Designing a nanobody against a DUF3791 domain-containing protein

The target is a DUF3791 domain-containing protein from Lachnospiraceae: MSYQRRLINYTIACVNEFAEAFNLNVKEAYRYLRDFKGIEFLKDFYEEEYLLSFDNVVEDLQALCRRNGGTI

The starting nanobody, numbered sequentially along its chain, is: QVQLQESGGGLVQPGGSLRLSCAASGDTSSIVSVGWYRQAPGHQRELVAVKMPAGSTGYTESVKGRFTISRDNARKMVYLQMNSLKPEDTAVYYCNAKELDFSGPTSTKYDYWGQGTQVTVSS

In silico complex, binder last:
């Protein structure tokens, strides 16, 4: 599986976990993460975040998005 | 610009412990992750441990339960506590910090590396 395909699949999984953690539908979670730099963060830090549990990834996404103006 | 300096490497017997230290200097306000990498002769550099901004930590499988990364933000220090050392842990260990700069139209990632510190676990 190519790097780009693994990154896409991982990003989808992280968006789903974020949606579940904050009781959002997937579309809402994706838009929030996109708008507050969460999707860019996952692309740039894929290798590091992949070592973490999804619970920890969700915590990192929340913290990073809040640094960029997010309210969740 | 961030500068990193490792210390604490050395020679240790199997089952022993070492604590690596990494001092950071310069402007660390945009650092989003810190970590430790290692490189053994004939091998690629591999991520060993990482600490993310929310305090999450990750470890490569071979060191889980034996190594602990920690950070002292006030003193700009990063540590790697290495317990139950094995000969396969022998490598040069590098401190790493990653910055993500959002000021431009897209984010820019910068990597900062220390010079490395040798850890040798005698068999």
């Amino acid at each position: 599986m190519s790097y780009q395909r693994r990154l896409i699949n991982y990003t989808i999984a992280c968006v789903n976990e974020f949606a579940e953690a904050f009781n959002l539908n997937v579309k809402e979670a994706y838009r929030y993460l996109r708008d507050f730099k969460g999707i860019e963060f996952l692309k740039d830090f894929y290798e590091e975040e992949y070592l973490l549990s999804f619970d920890n990834v969700v915590e990192d996404l929340q913290a990073l998005c809040r640094r960029n103006g997010g309210t969740i | 610009q961030v500068q990193l300096q490792e210390s604490g490497g050395g020679l240790v017997q199997p089952g022993g412990s070492l604590r690596l230290s990494c001092a950071a200097s310069g402007d660390t306000s945009s650092i989003v992750s810190v970590g430790w990498y290692r490189q053994a002769p004939g091998h690629q550099r591999e991520l060993v441990a990482v600490k993310m901004p929310a305090g999450s930590t990750g470890y490569t499988e071979s060191v889980k339960g034996r190594f602990t990364i920690s950070r002292d933000n006030a003193r700009k220090m990063v540590y790697l506590q290495m317990n139950s050392l094995k000969p396969e842990d022998t490598a040069v260990y590098y401190c790493n910090a990653k910055e993500l700069d959002f000021s431009g139209p897209t984010s820019t990632k910068y990597d900062y590396w220390g010079q490395g510190t040798q850890v040798t676990v005698s068999s």

Every structure and binding outcome here is a prediction, with no experimental measurement behind it.

Does G58M/K109H leave the nanobody binding better or worse than its parent, the best design so far? Far worse, by prediction. In the parent, Gly58 in CDR2 grazes the target's Leu51 and Leu52, while Lys109 in CDR3 lies against its Asp44 and Phe45 and hydrogen-bonds to the Asp44 backbone. The mutant has no reliable pose, and either substitution could be responsible.

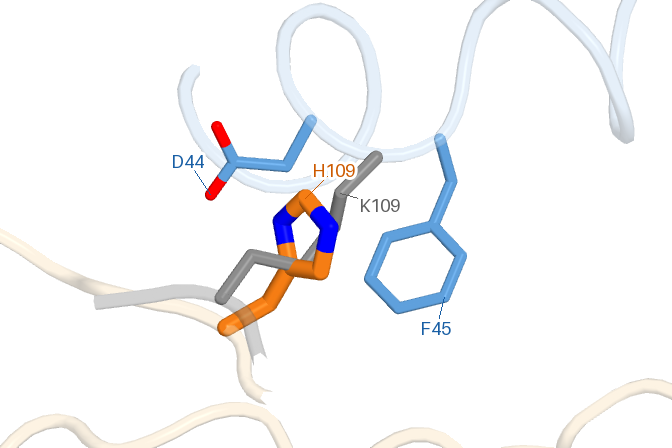
K109H beside the target's Asp44 and Phe45, with the old side chain gray, the new one orange and target residues blue. The close-ups each come from a single predicted structure, whose polar contacts are dashed; the text follows the consensus of the predictions, so the two can differ.

Would the nanobody bind better or worse after S33I? Worse, the prediction says. Ser33 in CDR1 only brushes the target's Phe45. Isoleucine packs against that ring, but the binder's Met52 loses contact with both Phe41 and Phe45, so the added bulk may come at a neighbor's expense.

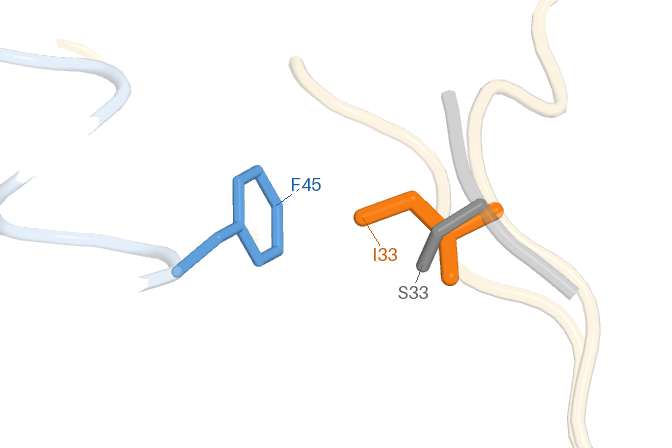
S33I beside the target's Phe45.

How does A54T/G58L/L100Q compare with the parent in affinity? It is predicted to fall far short. In the parent, Ala54 in CDR2 rests against the target's Glu59 and Asp60, and Leu100 in CDR3 covers its Phe41, Asp44 and Phase-adjacent aromatic Phe45. Polar glutamine may suit those rings poorly, but Gly58 is also replaced, and no dependable pose emerges to explain the drop.

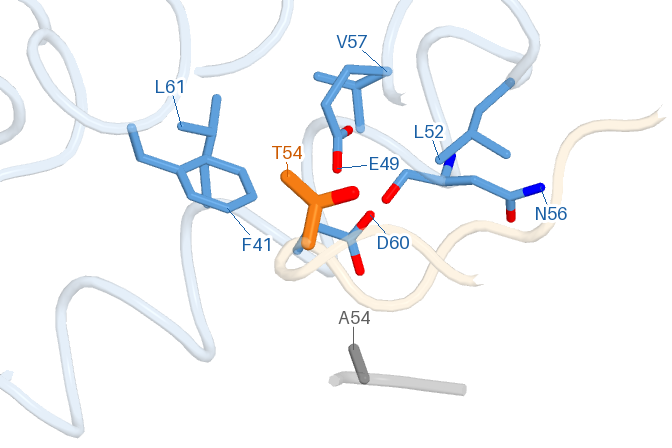
A54T, with the mutant laid onto the parent's pose, near target residues including Leu52, Asn56 and Asp60.

What does K109R do to target engagement? Probably nothing, according to the model. Arginine keeps the hydrogen bond to the target's Asp44 backbone and the contact with Phe45, trading packing on Asp44 for a salt bridge to Glu48. Either long, positive side chain seems to suit this acidic stretch.

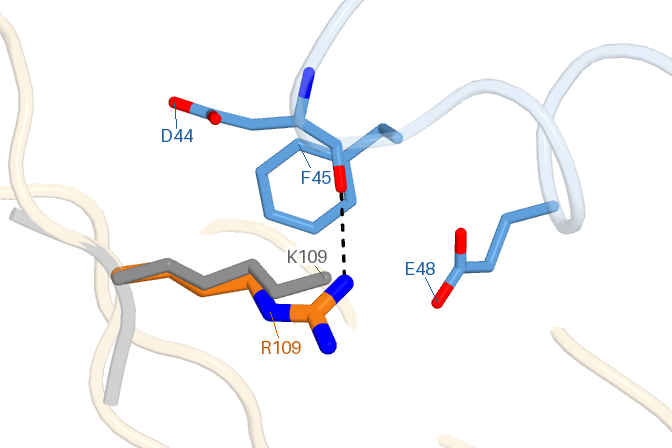
K109R with the target's Asp44, Phe45 and Glu48.

Does L100P/F102L/S107Y, all in CDR3, hurt binding? Yes, it is predicted to. Pro100 keeps only the target's Phe45 among leucine's partners. Phe102 packs against the target's Lys37, Leu64 and Asn68, whereas Leu102 makes just a backbone hydrogen bond to Lys37. Tyr107 leans on Glu40 but gives up serine's hydrogen bonds to Glu40 and Asp44. The loop's grip appears to loosen, though no single substitution can be blamed.

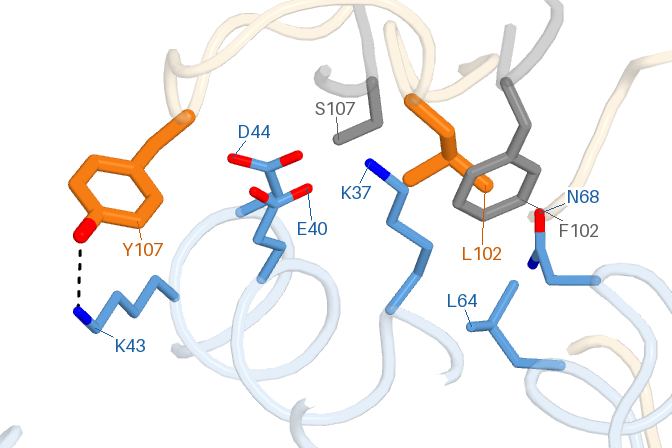
S107Y and F102L, with the parent laid onto the mutant's pose, near the target's Lys37, Glu40, Asp44, Leu64 and Asn68.

Is binding better or worse with T57Q/G58K/K109R? The computed result is far worse, with no trustworthy pose. Since K109R is tolerated alone, suspicion falls on the CDR2 pair, where the parent's Thr57 and Gly58 skim the target's Leu52.

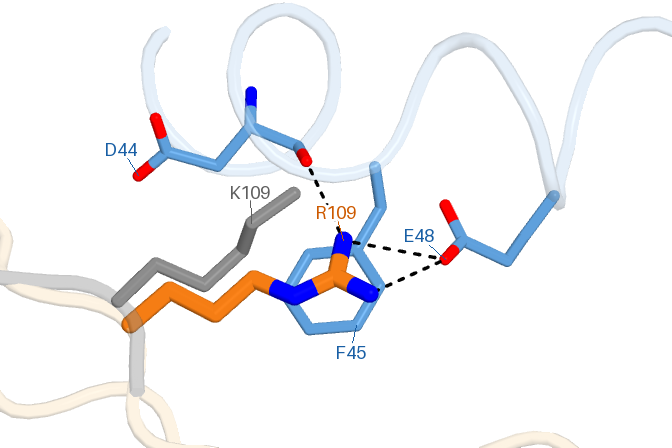
K109R near the target's Asp44, Phe45 and Glu48.

Would Y59W/K109N make a better or worse binder? A much worse one, as modelled. Trp59, just past the CDR2 turn, touches the target's Leu51 as lightly as tyrosine does. The short, neutral Asn109 still meets the target's Asp44 but loses the backbone hydrogen bond and the Phe45 contact, and the binder's Ser107 loses its backbone bond to Glu40. This suggests trouble at position 109, without clearing the tryptophan.

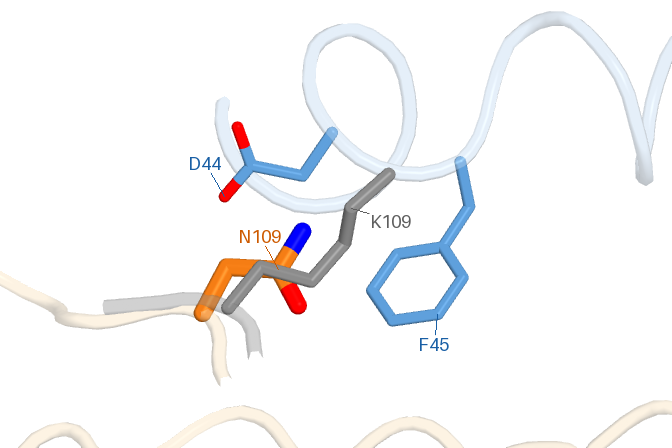
K109N with the target's Asp44 and Phe45.

How does the affinity of S33L/F102L/S107I compare with the parent's? The predictions match closely. Ile107 packs against the target's Lys37, Glu40 and Phe41, while Leu102 lies along Leu64, Arg67 and Asn68, and the CDR3 backbone gains hydrogen bonds to Lys37. Leu33 reaches the target's Phe45 and Glu48, but the binder's Val32 and Met52 both lose Phe45, and Met52 also loses Phe41. Gains and losses may cancel.

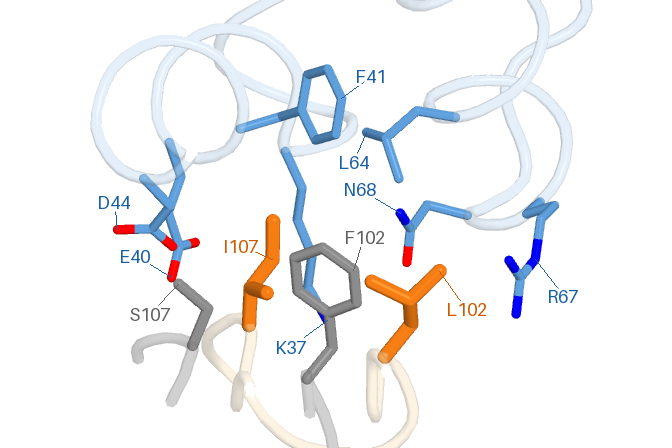
F102L and S107I with the target's Lys37, Glu40, Phe41, Leu64, Arg67 and Asn68.

What is the consequence of G58D for engagement? It is expected to be far weaker, and the pose becomes uncertain. This mutant isolates Gly58, despite its faint contact with the target's Leu51 and Leu52. Since methionine, leucine and lysine here also accompany large drops, charge is unlikely to be the whole story. There may be no room for a side chain, or the backbone may need glycine's flexibility.

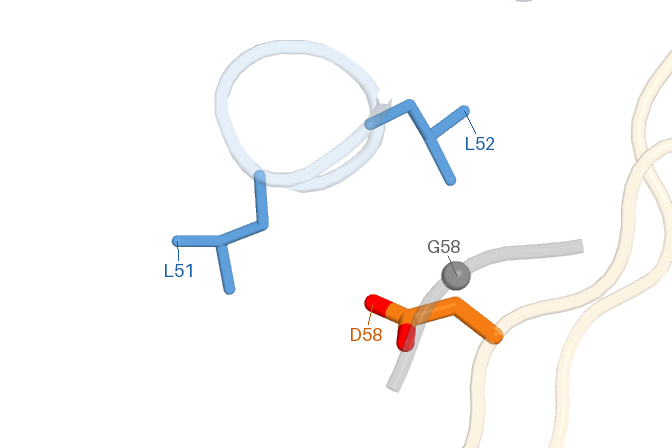
G58D beside the target's Leu51 and Leu52.

Does S107L hurt binding? No, it is predicted to help, and this mutant becomes the parent. Leucine gives up serine's side-chain hydrogen bonds to the target's Glu40 and Asp44, keeps the backbone bond to Glu40, and packs against Lys37, Glu40 and Phe41. The binder's Phe102 and Gly104 gain backbone hydrogen bonds to Lys37, with Phe102 shifting its packing from Lys37 to Arg67. Covering an aromatic ring and the carbon stems of charged residues seems worth more than serine's polar contacts.

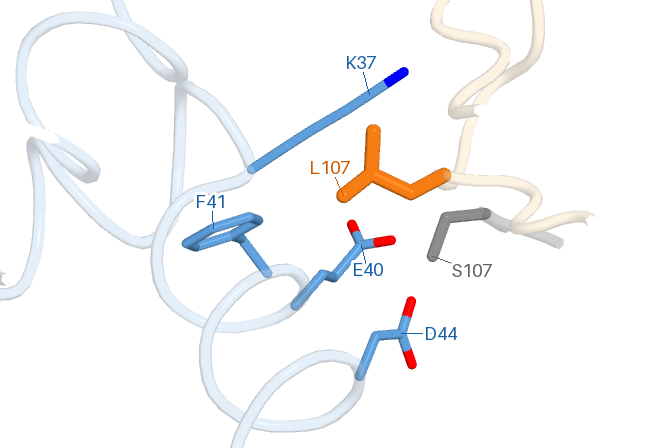
S107L with the target's Lys37, Glu40, Phe41 and Asp44.

Does V50F/A54I/S56R, all in CDR2, leave binding better or worse? Worse, by prediction. Phe50 extends from the target's Glu48 to Leu51 and Leu52, and Arg56 forms salt bridges with Glu59 and Asp60. However, Ile54 loses alanine's snug contact with those two acids and its backbone bond to Asp60, while the binder's Met52 loses Glu48 and Glu49. Three larger side chains may together unseat the loop.

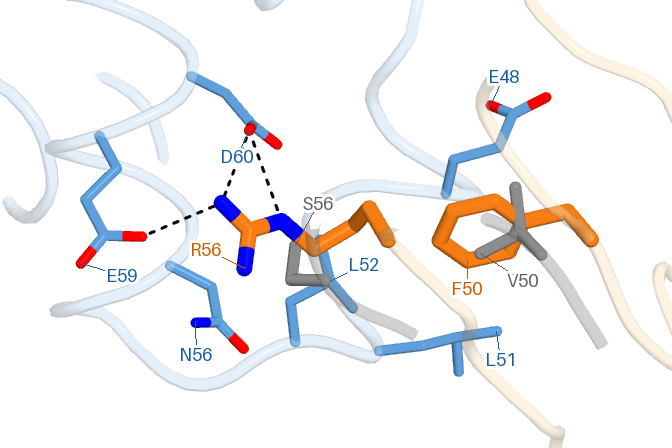
S56R and V50F with the target's Glu48, Leu51, Leu52, Asn56, Glu59 and Asp60.

Would the nanobody bind better or worse with G104S/K109Q? Much worse, the model says. Ser104 keeps glycine's backbone hydrogen bond to the target's Lys37, though the binder's Phe102 loses its own. Gln109 still touches the target's Phe45 but no longer bonds to the Asp44 backbone. That fits a preference for a long, positive side chain at 109, although the two substitutions are not separated.

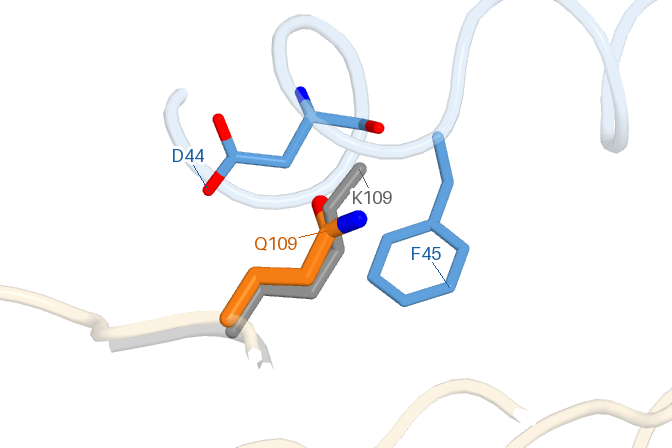
K109Q with the target's Asp44 and Phe45.

How does F102S compare with the parent in affinity? It is predicted to be a close match. Serine drops the ring's packing against the target's Leu64, Arg67 and Asn68, but keeps the backbone bond to Lys37 and adds a hydrogen bond to Asn68. An aromatic residue seems dispensable here.

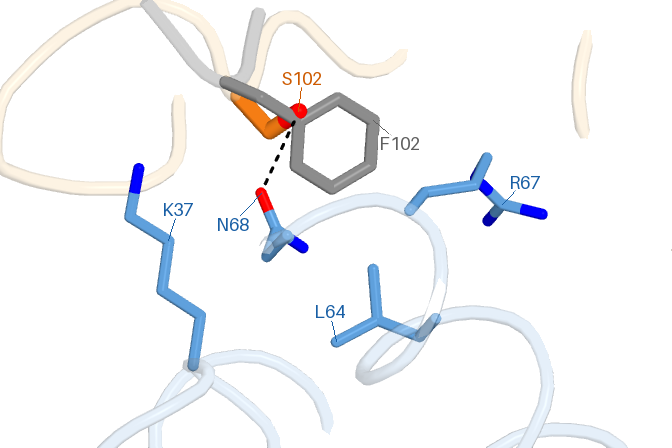
F102S with the target's Lys37, Leu64, Arg67 and Asn68.

What does V32I/T57D do to engagement? The model expects little change. Ile32 in CDR1 rests on the target's Phe45 just as valine does, and Asp57 stays at the fringe of its Leu52. Neither adds a new partner.

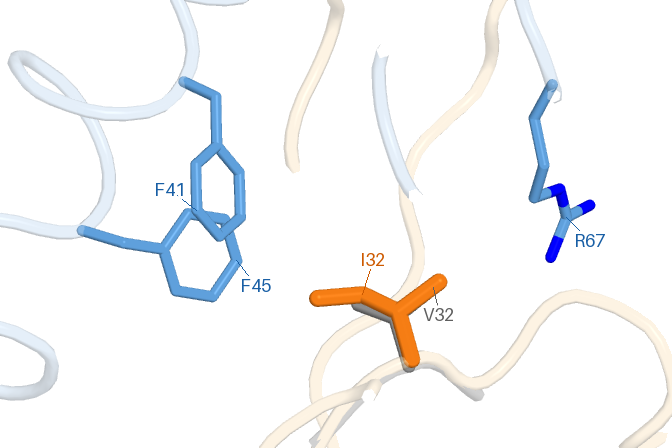
V32I near the target's Phe41, Phe45 and Arg67.

Does T57E/G58F/F102L hurt binding? Yes, severely in the prediction, and no credible pose remains. Position 57 has accepted an acid, and Leu102 appears in an earlier mutant that holds level. The likeliest cause is therefore replacing Gly58, next to the target's Leu51 and Leu52.

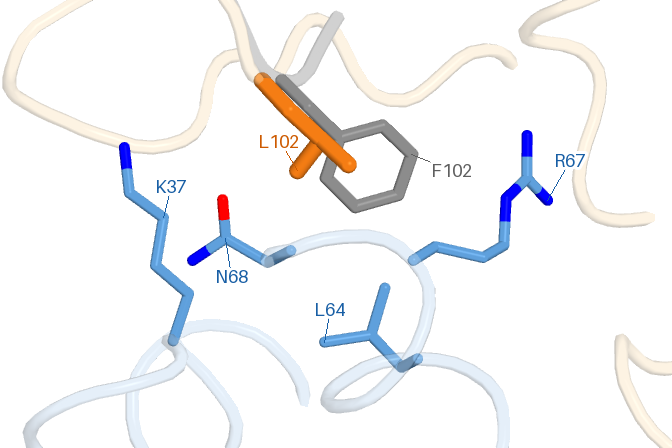
F102L near the target's Lys37, Leu64, Arg67 and Asn68.

Is binding better or worse with S33G? Neither, as the computed binding looks about equal. Glycine loses serine's faint contact with the target's Phe45, and the binder's Val32 also leaves that ring. Met52 loses the target's Glu49, while Lys109 gains a salt bridge to Glu48. The serine side chain appears to contribute little.

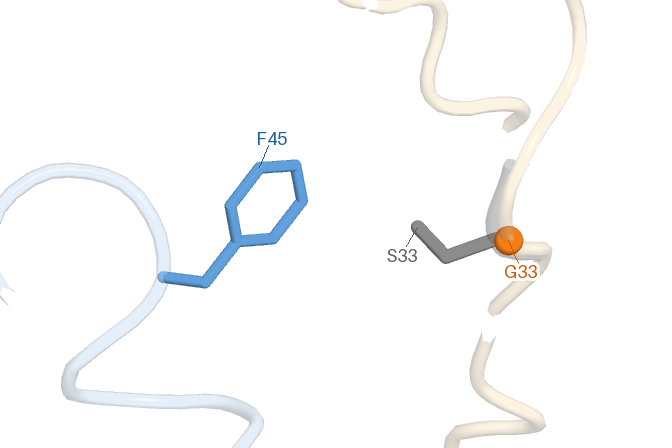
S33G beside the target's Phe45.

Would P53F/T106P bind better or worse? Better, by prediction, and both substitutions carry forward. Pro53 in CDR2 hardly reaches the target's Asp60, whereas phenylalanine settles against Phe41, Asp60, Ala63, Leu64 and Arg67, a partly hydrophobic patch well suited to a ring. The binder's Met52 shifts toward Asp60 and away from Phe45, Glu49 and Leu52. Pro106 in CDR3 makes less contact with the target's Glu40 than threonine does. Phe53 is the more visible gain, but proline could also help by stiffening its loop.

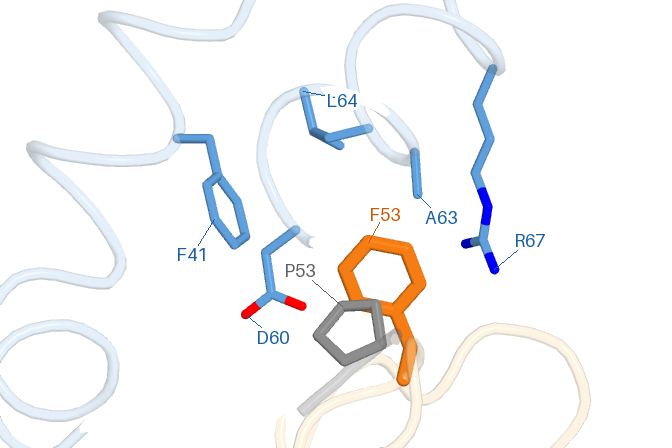
P53F with the target's Phe41, Asp60, Ala63, Leu64 and Arg67.

How does Y59F/L100W/F102H compare with the parent in affinity? It is predicted to outperform it, and all three substitutions are kept. Trp100 retains leucine's contacts with the target's Phe41 and Phe45, extends to Glu40, Asp44 and Leu64, and hydrogen-bonds to Asp44. Its indole offers both a broad face and a donor, which plausibly suits aromatic rings bordered by acids. His102 swaps packing on Leu64 and Asn68 for a hydrogen bond to Glu40, while the binder's Leu107 loses its backbone bond to that residue. Phe59 still only grazes the target's Leu51. The credit cannot be divided among the three.

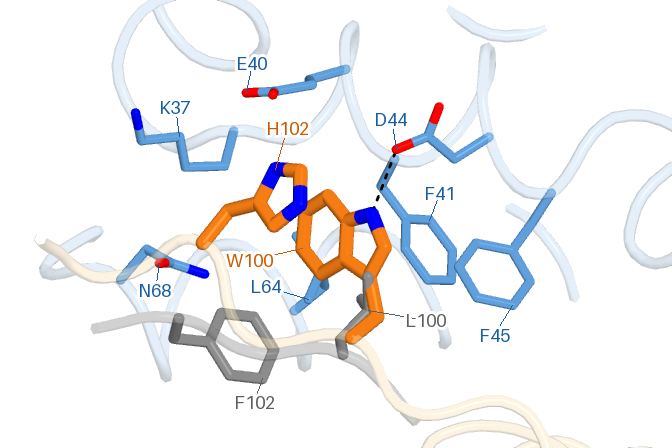
L100W and F102H with target residues including Glu40, Phe41, Asp44, Phe45 and Leu64.

The best design overall carries P53F/Y59F/L100W/F102H/T106P/S107L. It has a confidently modelled interface and is predicted to bind far better than the start.

Its sequence is: QVQLQESGGGLVQPGGSLRLSCAASGDTSSIVSVGWYRQAPGHQRELVAVKMFAGSTGFTESVKGRFTISRDNARKMVYLQMNSLKPEDTAVYYCNAKEWDHSGPPLTKYDYWGQGTQVTVSS

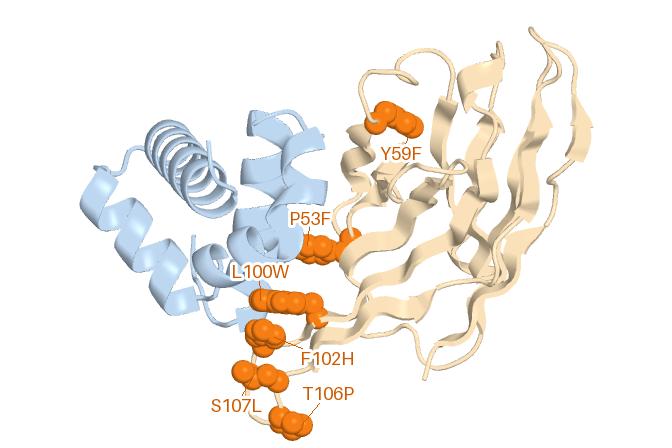
The whole final complex, with the target pale blue, the binder pale orange and side chains that differ from the start as orange spheres.

Against this target, the predictions favor covering the hydrophobic surface of Phe41, Phe45 and Leu64 while pairing with the acids around it. Aromatic side chains at binder positions 53 and 100 fill that role, supported by Val32 and Met52, though each arrives alongside other substitutions. Leucine at 107 is the only substitution predicted to help on its own, even if its contacts are less evident in the final complex. The binder's Lys98 pairs with the target's Glu48, where Leu47 and Val50 also pack, and position 109 appears to want lysine or arginine near Asp44. Position 102 is permissive and can take a polar hydrogen-bonding residue.

The predictions argue most strongly against replacing the binder's Gly58. They also disfavor isoleucine at 33, enlarging positions 50, 54 and 56 together, and the combinations that remove the positive side chain at 109 or put proline or glutamine at 100.